Editing a minibinder against a Longimonas peptidyl-prolyl isomerase

The target is a peptidyl-prolyl cis-trans isomerase from Longimonas.

Target sequence: MAEAKKGDTVHIHYTGRLQDGTVFDSSREREPISFELGAQKVIPGFEKLVEGMEPGDTKTGTITPEDGYGERRDDMVMDVDRESLPDEIDPEVGQQLQMHTQQGQAVPVQIAKVEDDHITVDANHPLAGRTLEFDVEVIEVESGDGEADEGGSNIITP

Starting binder: SPPPTVEDFVRVTRELAELYGMPPRQFVEHNRIGIRLIAWALGYSEEELRKFFEENREEIFKELEKEQ

Predicted structure:
Amino acid sequence: MAEAKKGDTVHIHYTGRLQDGTVFDSSREREPISFELGAQKVIPGFEKLVEGMEPGDTKTGTITPEDGYGERRDDMVMDVDRESLPDEIDPEVGQQLQMHTQQGQAVPVQIAKVEDDHITVDANHPLAGRTLEFDVEVIEVESGDGEADEGGSNIITP
Amino acid sequence: SPPPTVEDFVRVTRELAELYGMPPRQFVEHNRIGIRLIAWALGYSEEELRKFFEENREEIFKELEKEQ
Repeated sequence: MAEAKKGDTVHIHYTGRLQDGTVFDSSREREPISFELGAQKVIPGFEKLVEGMEPGDTKTGTITPEDGYGERRDDMVMDVDRESLPDEIDPEVGQQLQMHTQQGQAVPVQIAKVEDDHITVDANHPLAGRTLEFDVEVIEVESGDGEADEGGSNIITP
Repeated sequence: SPPPTVEDFVRVTRELAELYGMPPRQFVEHNRIGIRLIAWALGYSEEELRKFFEENREEIFKELEKEQ
């Protein structure tokens, strides 16, 4: 079986964990995911982890924010006056809201802090700044160069 | 509420991907967190939007590959 390389389509199972062991995503209860290596369809750290693996291989790898979802950005954390909240909202830390930009874009935010006169909201990607641990299992590698898995030799005569 | 549309899905994907500094493909493809965030922004359940994405996958990626 050939090692997974750029241009191949891989079929894998994965489990993604935060450093405290919390699972944030897994394919184990679903079919394996498939994607083309080198096509930038998954985060760079995941591609680096899978490259060179063979069908049946398992591996655990650590993915830094640089190769994952980036560092947290302080300019995505802001204070909002409690006066500006709808009366029916009773803010709590961890509560998920959406806010709208001047252009009308809906932005997911999470309440990070609640104080008497304001709340602090956080619009960062949930995995920003996090070091991730991935368990991966390669189920199948489909060669992008046309190698046959079906047996038989390629005999080409002019 | 109205059913999801490819146009709205693509628009929000681009907006969130830009906000987070990610290529749109990485934000949405094979990414449970991305689909959840798009559903959150559009006001759909994650399950409903995931089904919509899978049913319209080719059209969505065709639109995402167009230059803005």

All structures and binding outcomes here are computed predictions, and none has been measured.

Q: What happens when the starting binder, our first reference, takes Y to N at position 20 and I to W at position 33?

A: Predicted affinity is far lower, and the model finds no reliable placement for the binder. In the reference, Y20 in helix 1 rests against target M76, N124 and H125, while I33 in helix 3 meets target H125 and P126. Asparagine may leave a gap and tryptophan may crowd the site, but the effects cannot be separated.

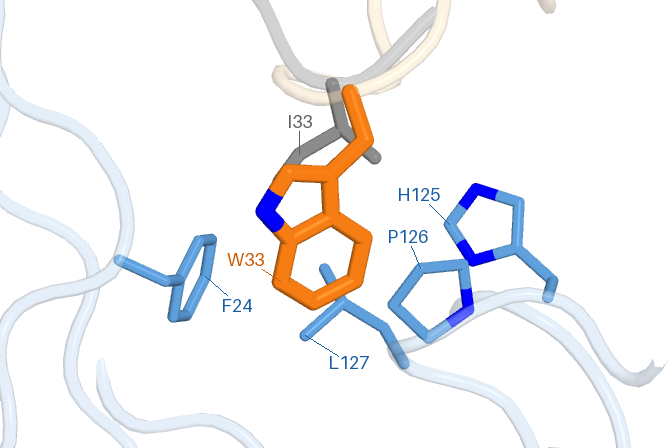
I to W at position 33 near target F24, H125, P126 and L127, with the old side chain gray, the new one orange and the target blue. Each close-up shows one of several predicted models, with close polar atoms joined by dashes; only those that persist from model to model count as bonds in the text.

Q: What about R to N at position 25, E to Q at 29, L to G at 37 and A to G at 41?

A: This design scores far below the reference and has no dependable bound structure. Binder R25 and E29 originally lie by target K41, L37 covers target P108 and P126, and A41 grazes target Q98, A106 and P108. The glycines remove nonpolar surface and could loosen helix 3, making them plausible culprits.

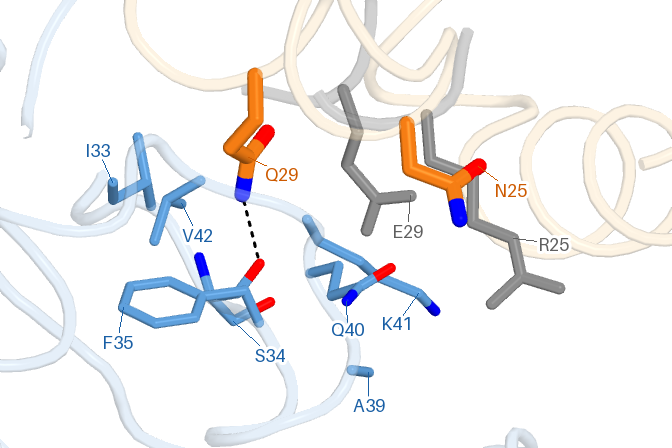
E to Q at position 29 and R to N at 25, near target I33, S34, K41 and V42.

Q: How do L to D at position 19 and Q to V at position 26 fare?

A: The pair is computed to be strongly unfavorable, leaving the binding pose uncertain. Binder L19 sits against target M76 and V107, greasy neighbors that would poorly suit a charged aspartate. In helix 2, valine also lacks the reach and amide of Q26, which lies along target K41 and V42.

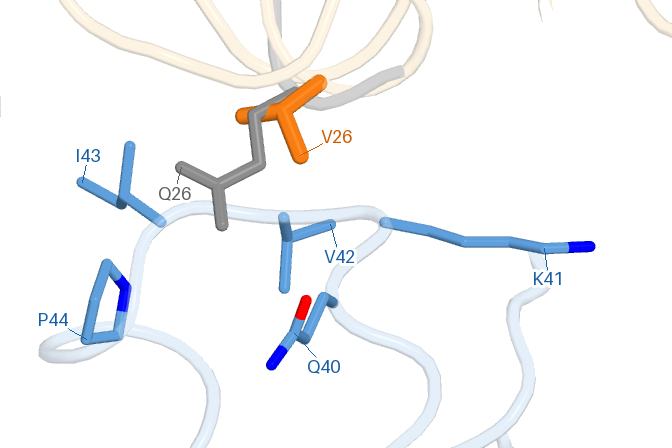
Q to V at position 26, beside target Q40 through P44.

Q: What does A to M at position 41 do?

A: The design is predicted to bind more tightly and becomes the reference. Where alanine only skims target Q98, A106 and P108, methionine settles against them. Its long, flexible side chain seems to fill spare room, outweighing the loss of binder E15's contact with target Q105 and a backbone hydrogen bond from binder W40 to target Q98.

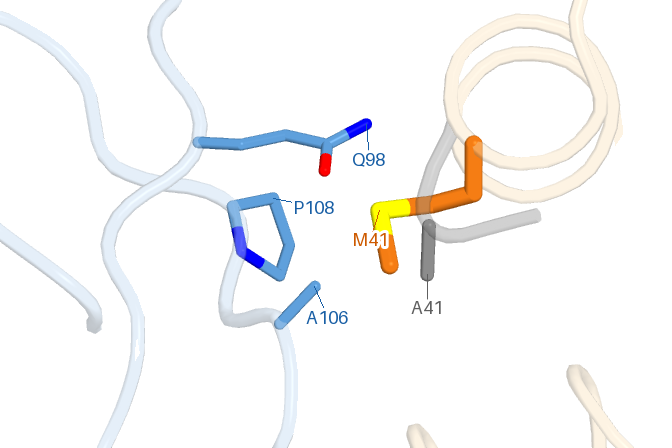
A to M at position 41, with target Q98, A106 and P108.

Q: How does the binder respond to N to S at position 31 and W to F at position 40?

A: It scores above the reference, and both edits are carried forward. Binder F40 keeps tryptophan's contacts with target Q96, L97, Q98 and P108, so a smaller ring appears sufficient, and M41 now reaches target V107. Binder S31 gives up asparagine's hydrogen bonds to target D25 and Y69. Nearby, binder H30 gains contact with target I33 but loses some with Y14 and I43. These mixed changes do not clearly explain the gain.

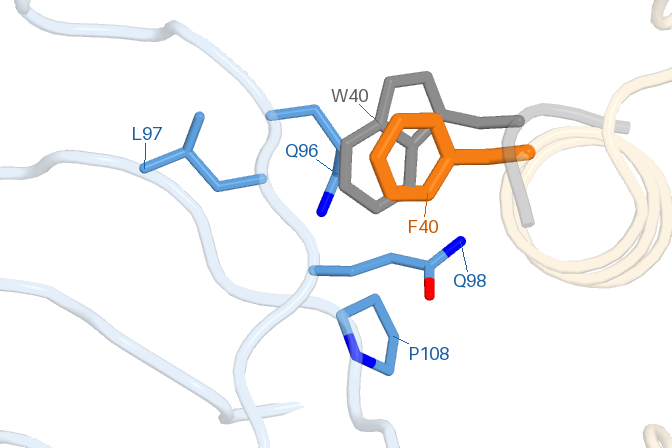
W to F at position 40, against target Q96, L97, Q98 and P108.

Q: And M to H at position 41?

A: Predicted affinity is much lower. Binder M41 spans target Q98, A106, V107 and P108, whereas histidine holds only A106. Binder L37 also loses target P126, although F40 gains a backbone hydrogen bond to target Q98. A rigid, polar ring probably cannot follow this surface as methionine does.

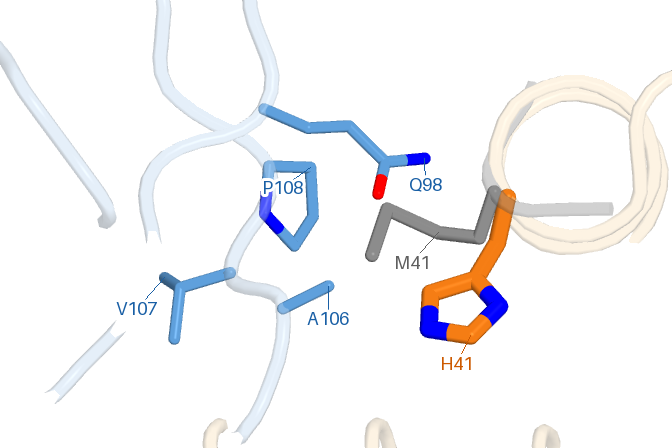
M to H at position 41, alongside target Q98, A106, V107 and P108.

Q: What comes of M to E at position 22, F to A at 27, F to L at 40 and R to A at 57?

A: The design is predicted to bind far more weakly, with no trustworthy pose. In the reference, binder M22 meets target Y69, F27 meets target H125, and F40 covers the target strand around L97. R57 only brushes target S34. Removing two rings and charging a nonpolar contact could each contribute.

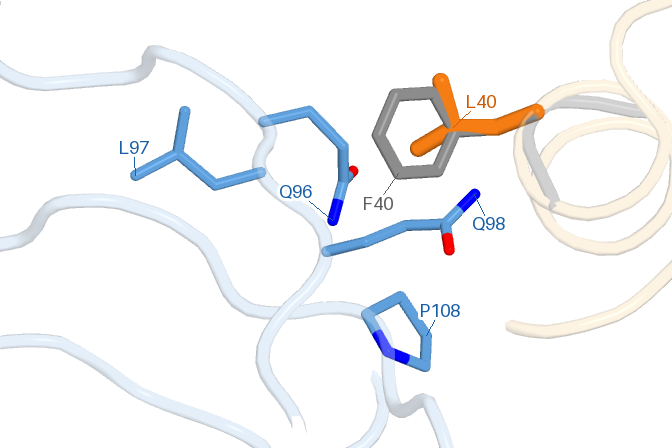
F to L at position 40, near target Q96, L97, Q98 and P108.

Q: What is the effect of M to V at position 22?

A: The edit is computed to be unfavorable. From the loop after helix 1, binder M22 reaches target Y69, while valine makes no lasting target contact. Binder Q26 also loses its hydrogen bond to the backbone of target Q40. Both side chains are hydrophobic, so length seems to matter.

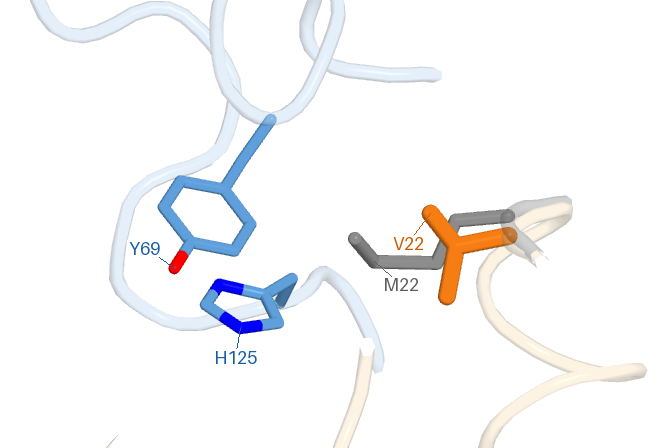
M to V at position 22, with target Y69 and H125.

Q: Where do E to L at position 15, Y to F at 20, S to A at 31 and L to F at 37 leave the design?

A: It scores far below the reference and cannot be placed with confidence. Binder E15 has only a glancing contact with target Q105, as S31 does with target D25 and Y69. Binder Y20 and L37 sit more firmly, by target H125 and P126 respectively. Losing tyrosine's hydroxyl could matter, but the contacts identify no single cause.

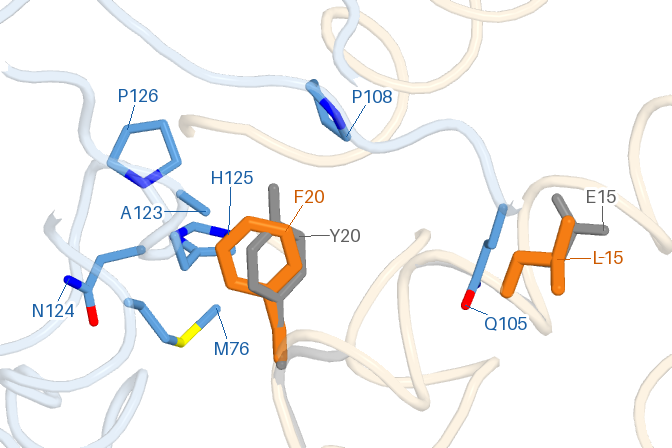
Y to F at position 20 and E to L at 15, near target M76, Q105, N124 and H125.

Q: How about Q to N at position 26 with R to V at position 57?

A: Predicted affinity is lower. Binder Q26 hydrogen-bonds to the backbone of target Q40 and leans on V42. The shorter asparagine bonds to the V42 backbone instead and loses that packing, which may be the cost. In helix 4, position 57 trades a faint contact with target S34 for one with target I155.

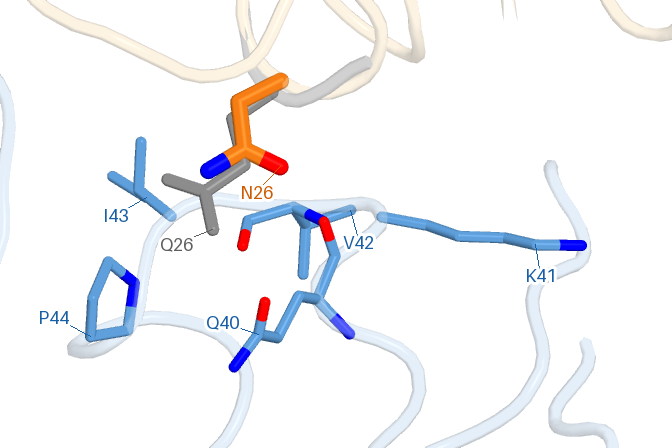
Q to N at position 26, beside target Q40 through P44.

Q: What follows from L to V at position 16 and M to I at position 41?

A: The combination is computed to be highly unfavorable, and its docking is unreliable. Binder L16 and M41 both touch target P108 in the reference. Their replacements stay hydrophobic but are shorter and branch near the backbone, which may spoil both the fit and the helices.

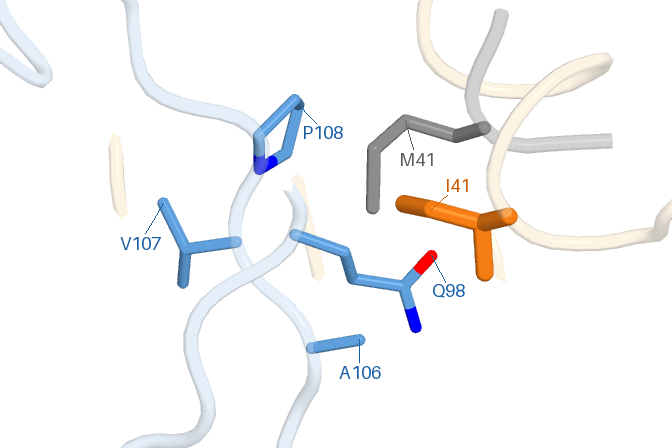
M to I at position 41, with target Q98, A106, V107 and P108.

Q: What if we make E to M at position 29 and F to Q at position 40?

A: The design is predicted to bind more weakly. Binder M29 adds target F35 and V42 to glutamate's contact with target K41. However, glutamine at position 40 offers only a backbone hydrogen bond to target Q98 in place of the ring's broad contact, and binder L37 slips off target P126. The lost packing plausibly outweighs the gains.

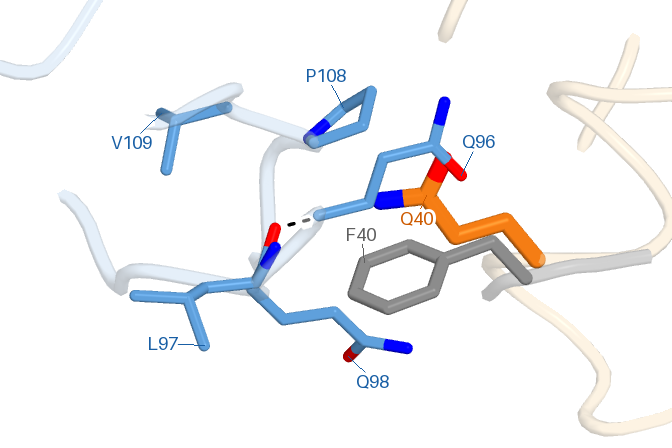
F to Q at position 40, along target Q96, L97, Q98, P108 and V109.

Q: What does R to P at position 36 do?

A: Predicted affinity is drastically lower, and no convincing complex emerges. Binder R36 has no persistent target contact, so the explanation probably lies in the fold. Proline lacks a backbone NH and could disrupt helix 3, which presents binder I33, L37, F40 and M41.

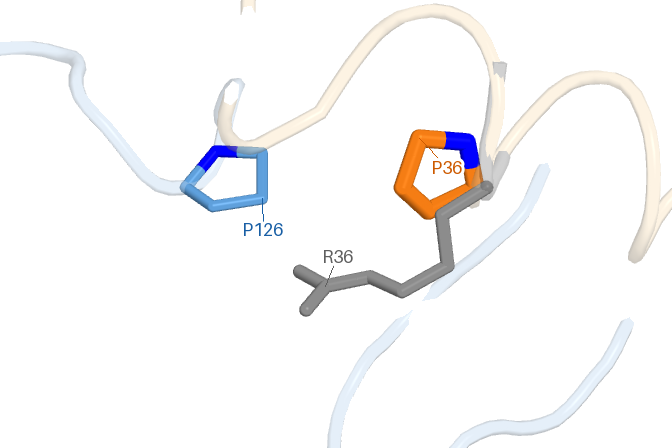
R to P at position 36, near target P126.

Q: How does M to A at position 41 turn out?

A: It scores far below the reference, with its pose in doubt. Alanine cannot span target Q98, A106, V107 and P108 as methionine does. The starting binder docks with alanine here, so the edits since made at positions 31 and 40 may have increased reliance on M41.

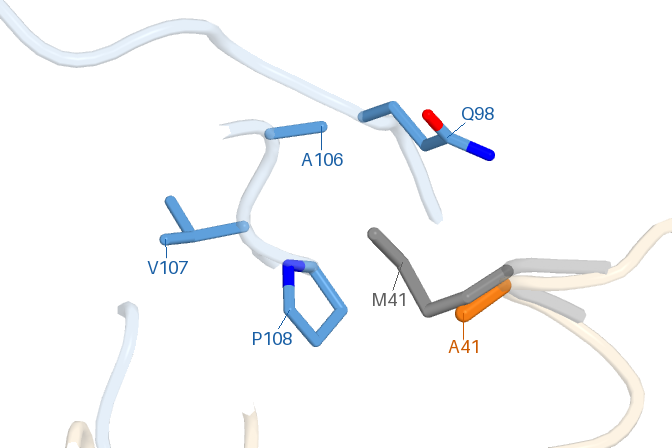
M to A at position 41, facing target Q98, A106, V107 and P108.

Q: What about Y to R at position 20?

A: This design is predicted to bind much more weakly and finds no credible position. Binder Y20 lies against target M76, N124 and H125. Arginine has the length, but puts a charge and a flexible chain where a neutral ring seems to fit.

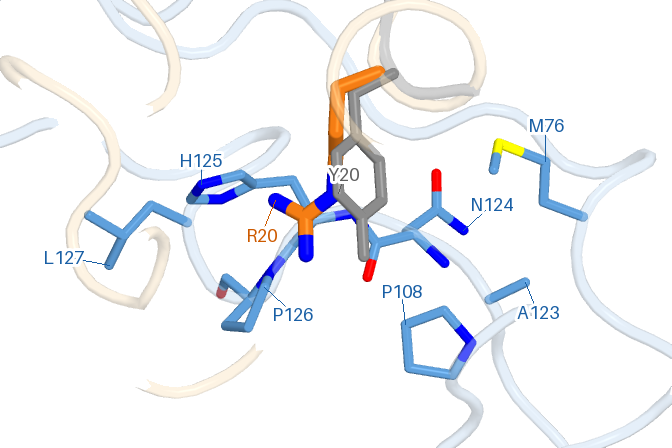
Y to R at position 20, among target M76, N124, H125 and P126.

Q: How do L to M at position 16 and S to Y at position 31 compare with the reference?

A: Together they score far below it, with no well-supported pose. Binder L16 rests on target P108, and S31 just grazes target D25 and Y69. Tyrosine may be too bulky for the start of helix 3, though methionine could share the blame.

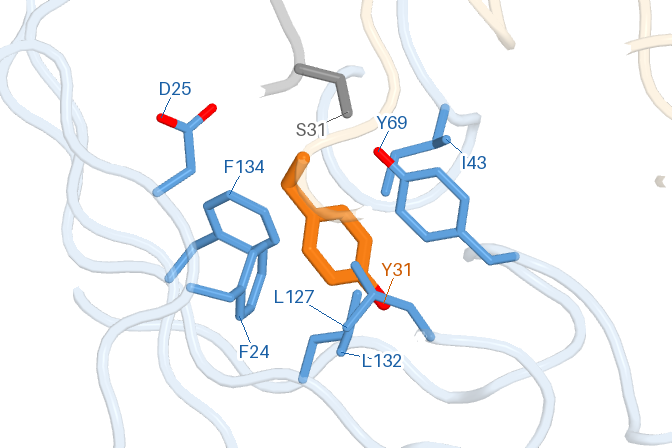
S to Y at position 31, near target F24, D25, Y69 and F134.

Q: And Y to M at position 20?

A: The edit is computed to be very unfavorable, leaving the bound arrangement unresolved. Methionine is uncharged and hydrophobic, yet does not replace tyrosine against target M76, N124 and H125. As with arginine, the missing ring, hydroxyl or both may explain it.

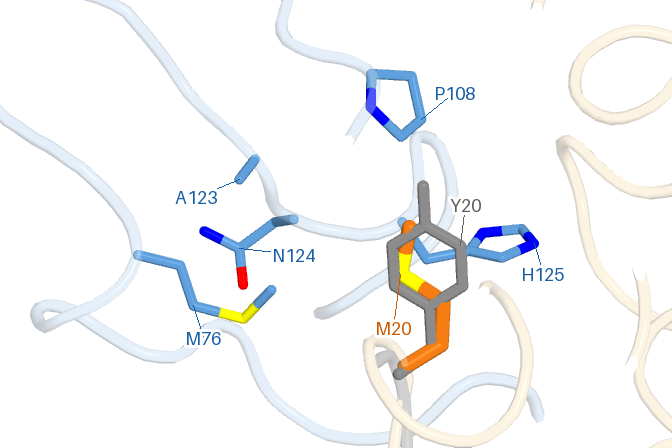
Y to M at position 20, with target M76, P108, N124 and H125.

Q: What results from E to P at position 15, M to V at 22, E to F at 29 and F to L at 40?

A: Predicted affinity is far lower, and the model cannot dock the design reliably. Proline could distort helix 1, and valine at 22 already loses target Y69 when tried alone. The other edits remove an acid beside target K41 and a ring beside target L97, so several causes are possible.

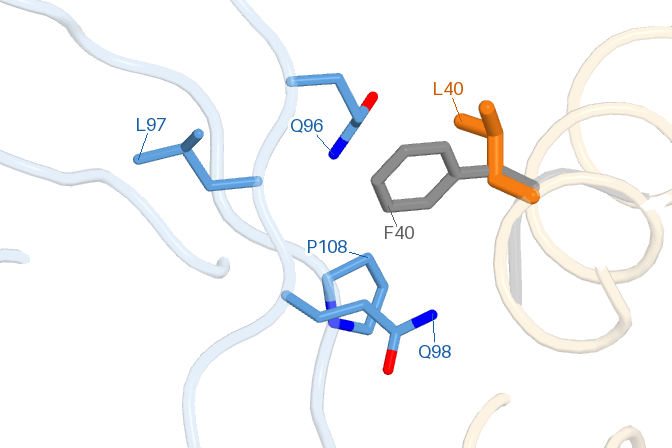
F to L at position 40, beside target Q96, L97, Q98 and P108.

Q: What happens with E to Q at position 29, H to M at 30, R to N at 32 and L to Y at 37?

A: The design is predicted to bind more tightly and becomes the reference. Binder M30 gives up histidine's hydrogen bonds but nestles among target Y14, V42, I43, F46 and F134, a hydrophobic pocket that should suit it. Binder N32 keeps arginine's contacts with target D25 and adds a hydrogen bond to the target F24 backbone. Binder Y37 retains target P108 and P126 and adds Q96. Position 29 shifts from target K41 to V42, while binder E65 forms a salt bridge with that lysine. No one edit can take the credit.

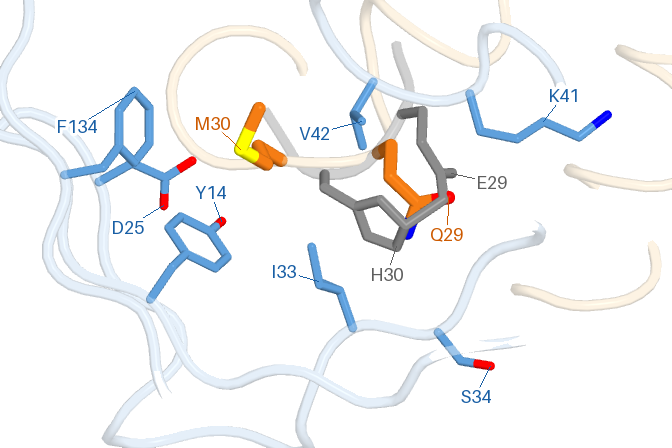
H to M at position 30 and E to Q at 29, near target Y14, K41, V42 and F134.

This last design is the best overall, scoring far above the start with a confidently predicted interface. It carries Q29, M30, S31, N32, Y37, F40 and M41.

Final binder: SPPPTVEDFVRVTRELAELYGMPPRQFVQMSNIGIRYIAFMLGYSEEELRKFFEENREEIFKELEKEQ

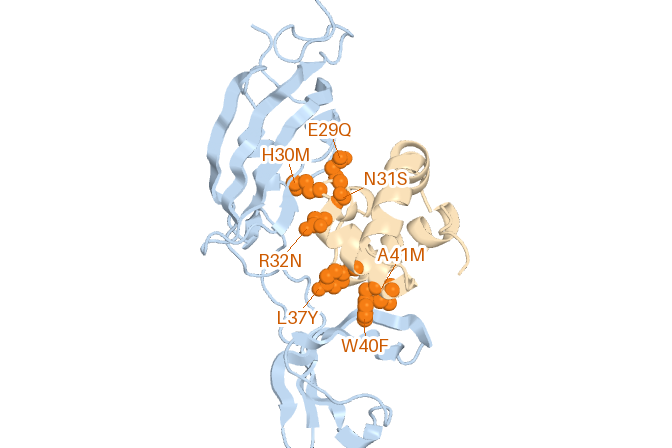
The final complex, with the target pale blue, the binder pale orange and the side chains that differ from the start as orange spheres.

The predictions favor broad, mostly nonpolar coverage of the target strands around L97 and P108. On the binder, that means a long, flexible methionine at 41, an aromatic ring at 40, and leucines at 16 and 19. They also favor tyrosine at 20 beside target H125, supported by binder F27 and I33, and methionine at 22 to reach target Y69. The single edits give the clearest evidence for positions 20, 22 and 41.

Other preferences rest on combined edits: methionine at 30 in the aromatic-lined pocket, tyrosine at 37 over target P108 and P126, small polar residues at 31 and 32 beside target D25, and glutamines at 26 and 29 along target V42. The predictions argue against shortening the hydrophobic contacts, replacing them with polar or charged side chains, or putting proline inside helix 3, even at a position that does not touch the target.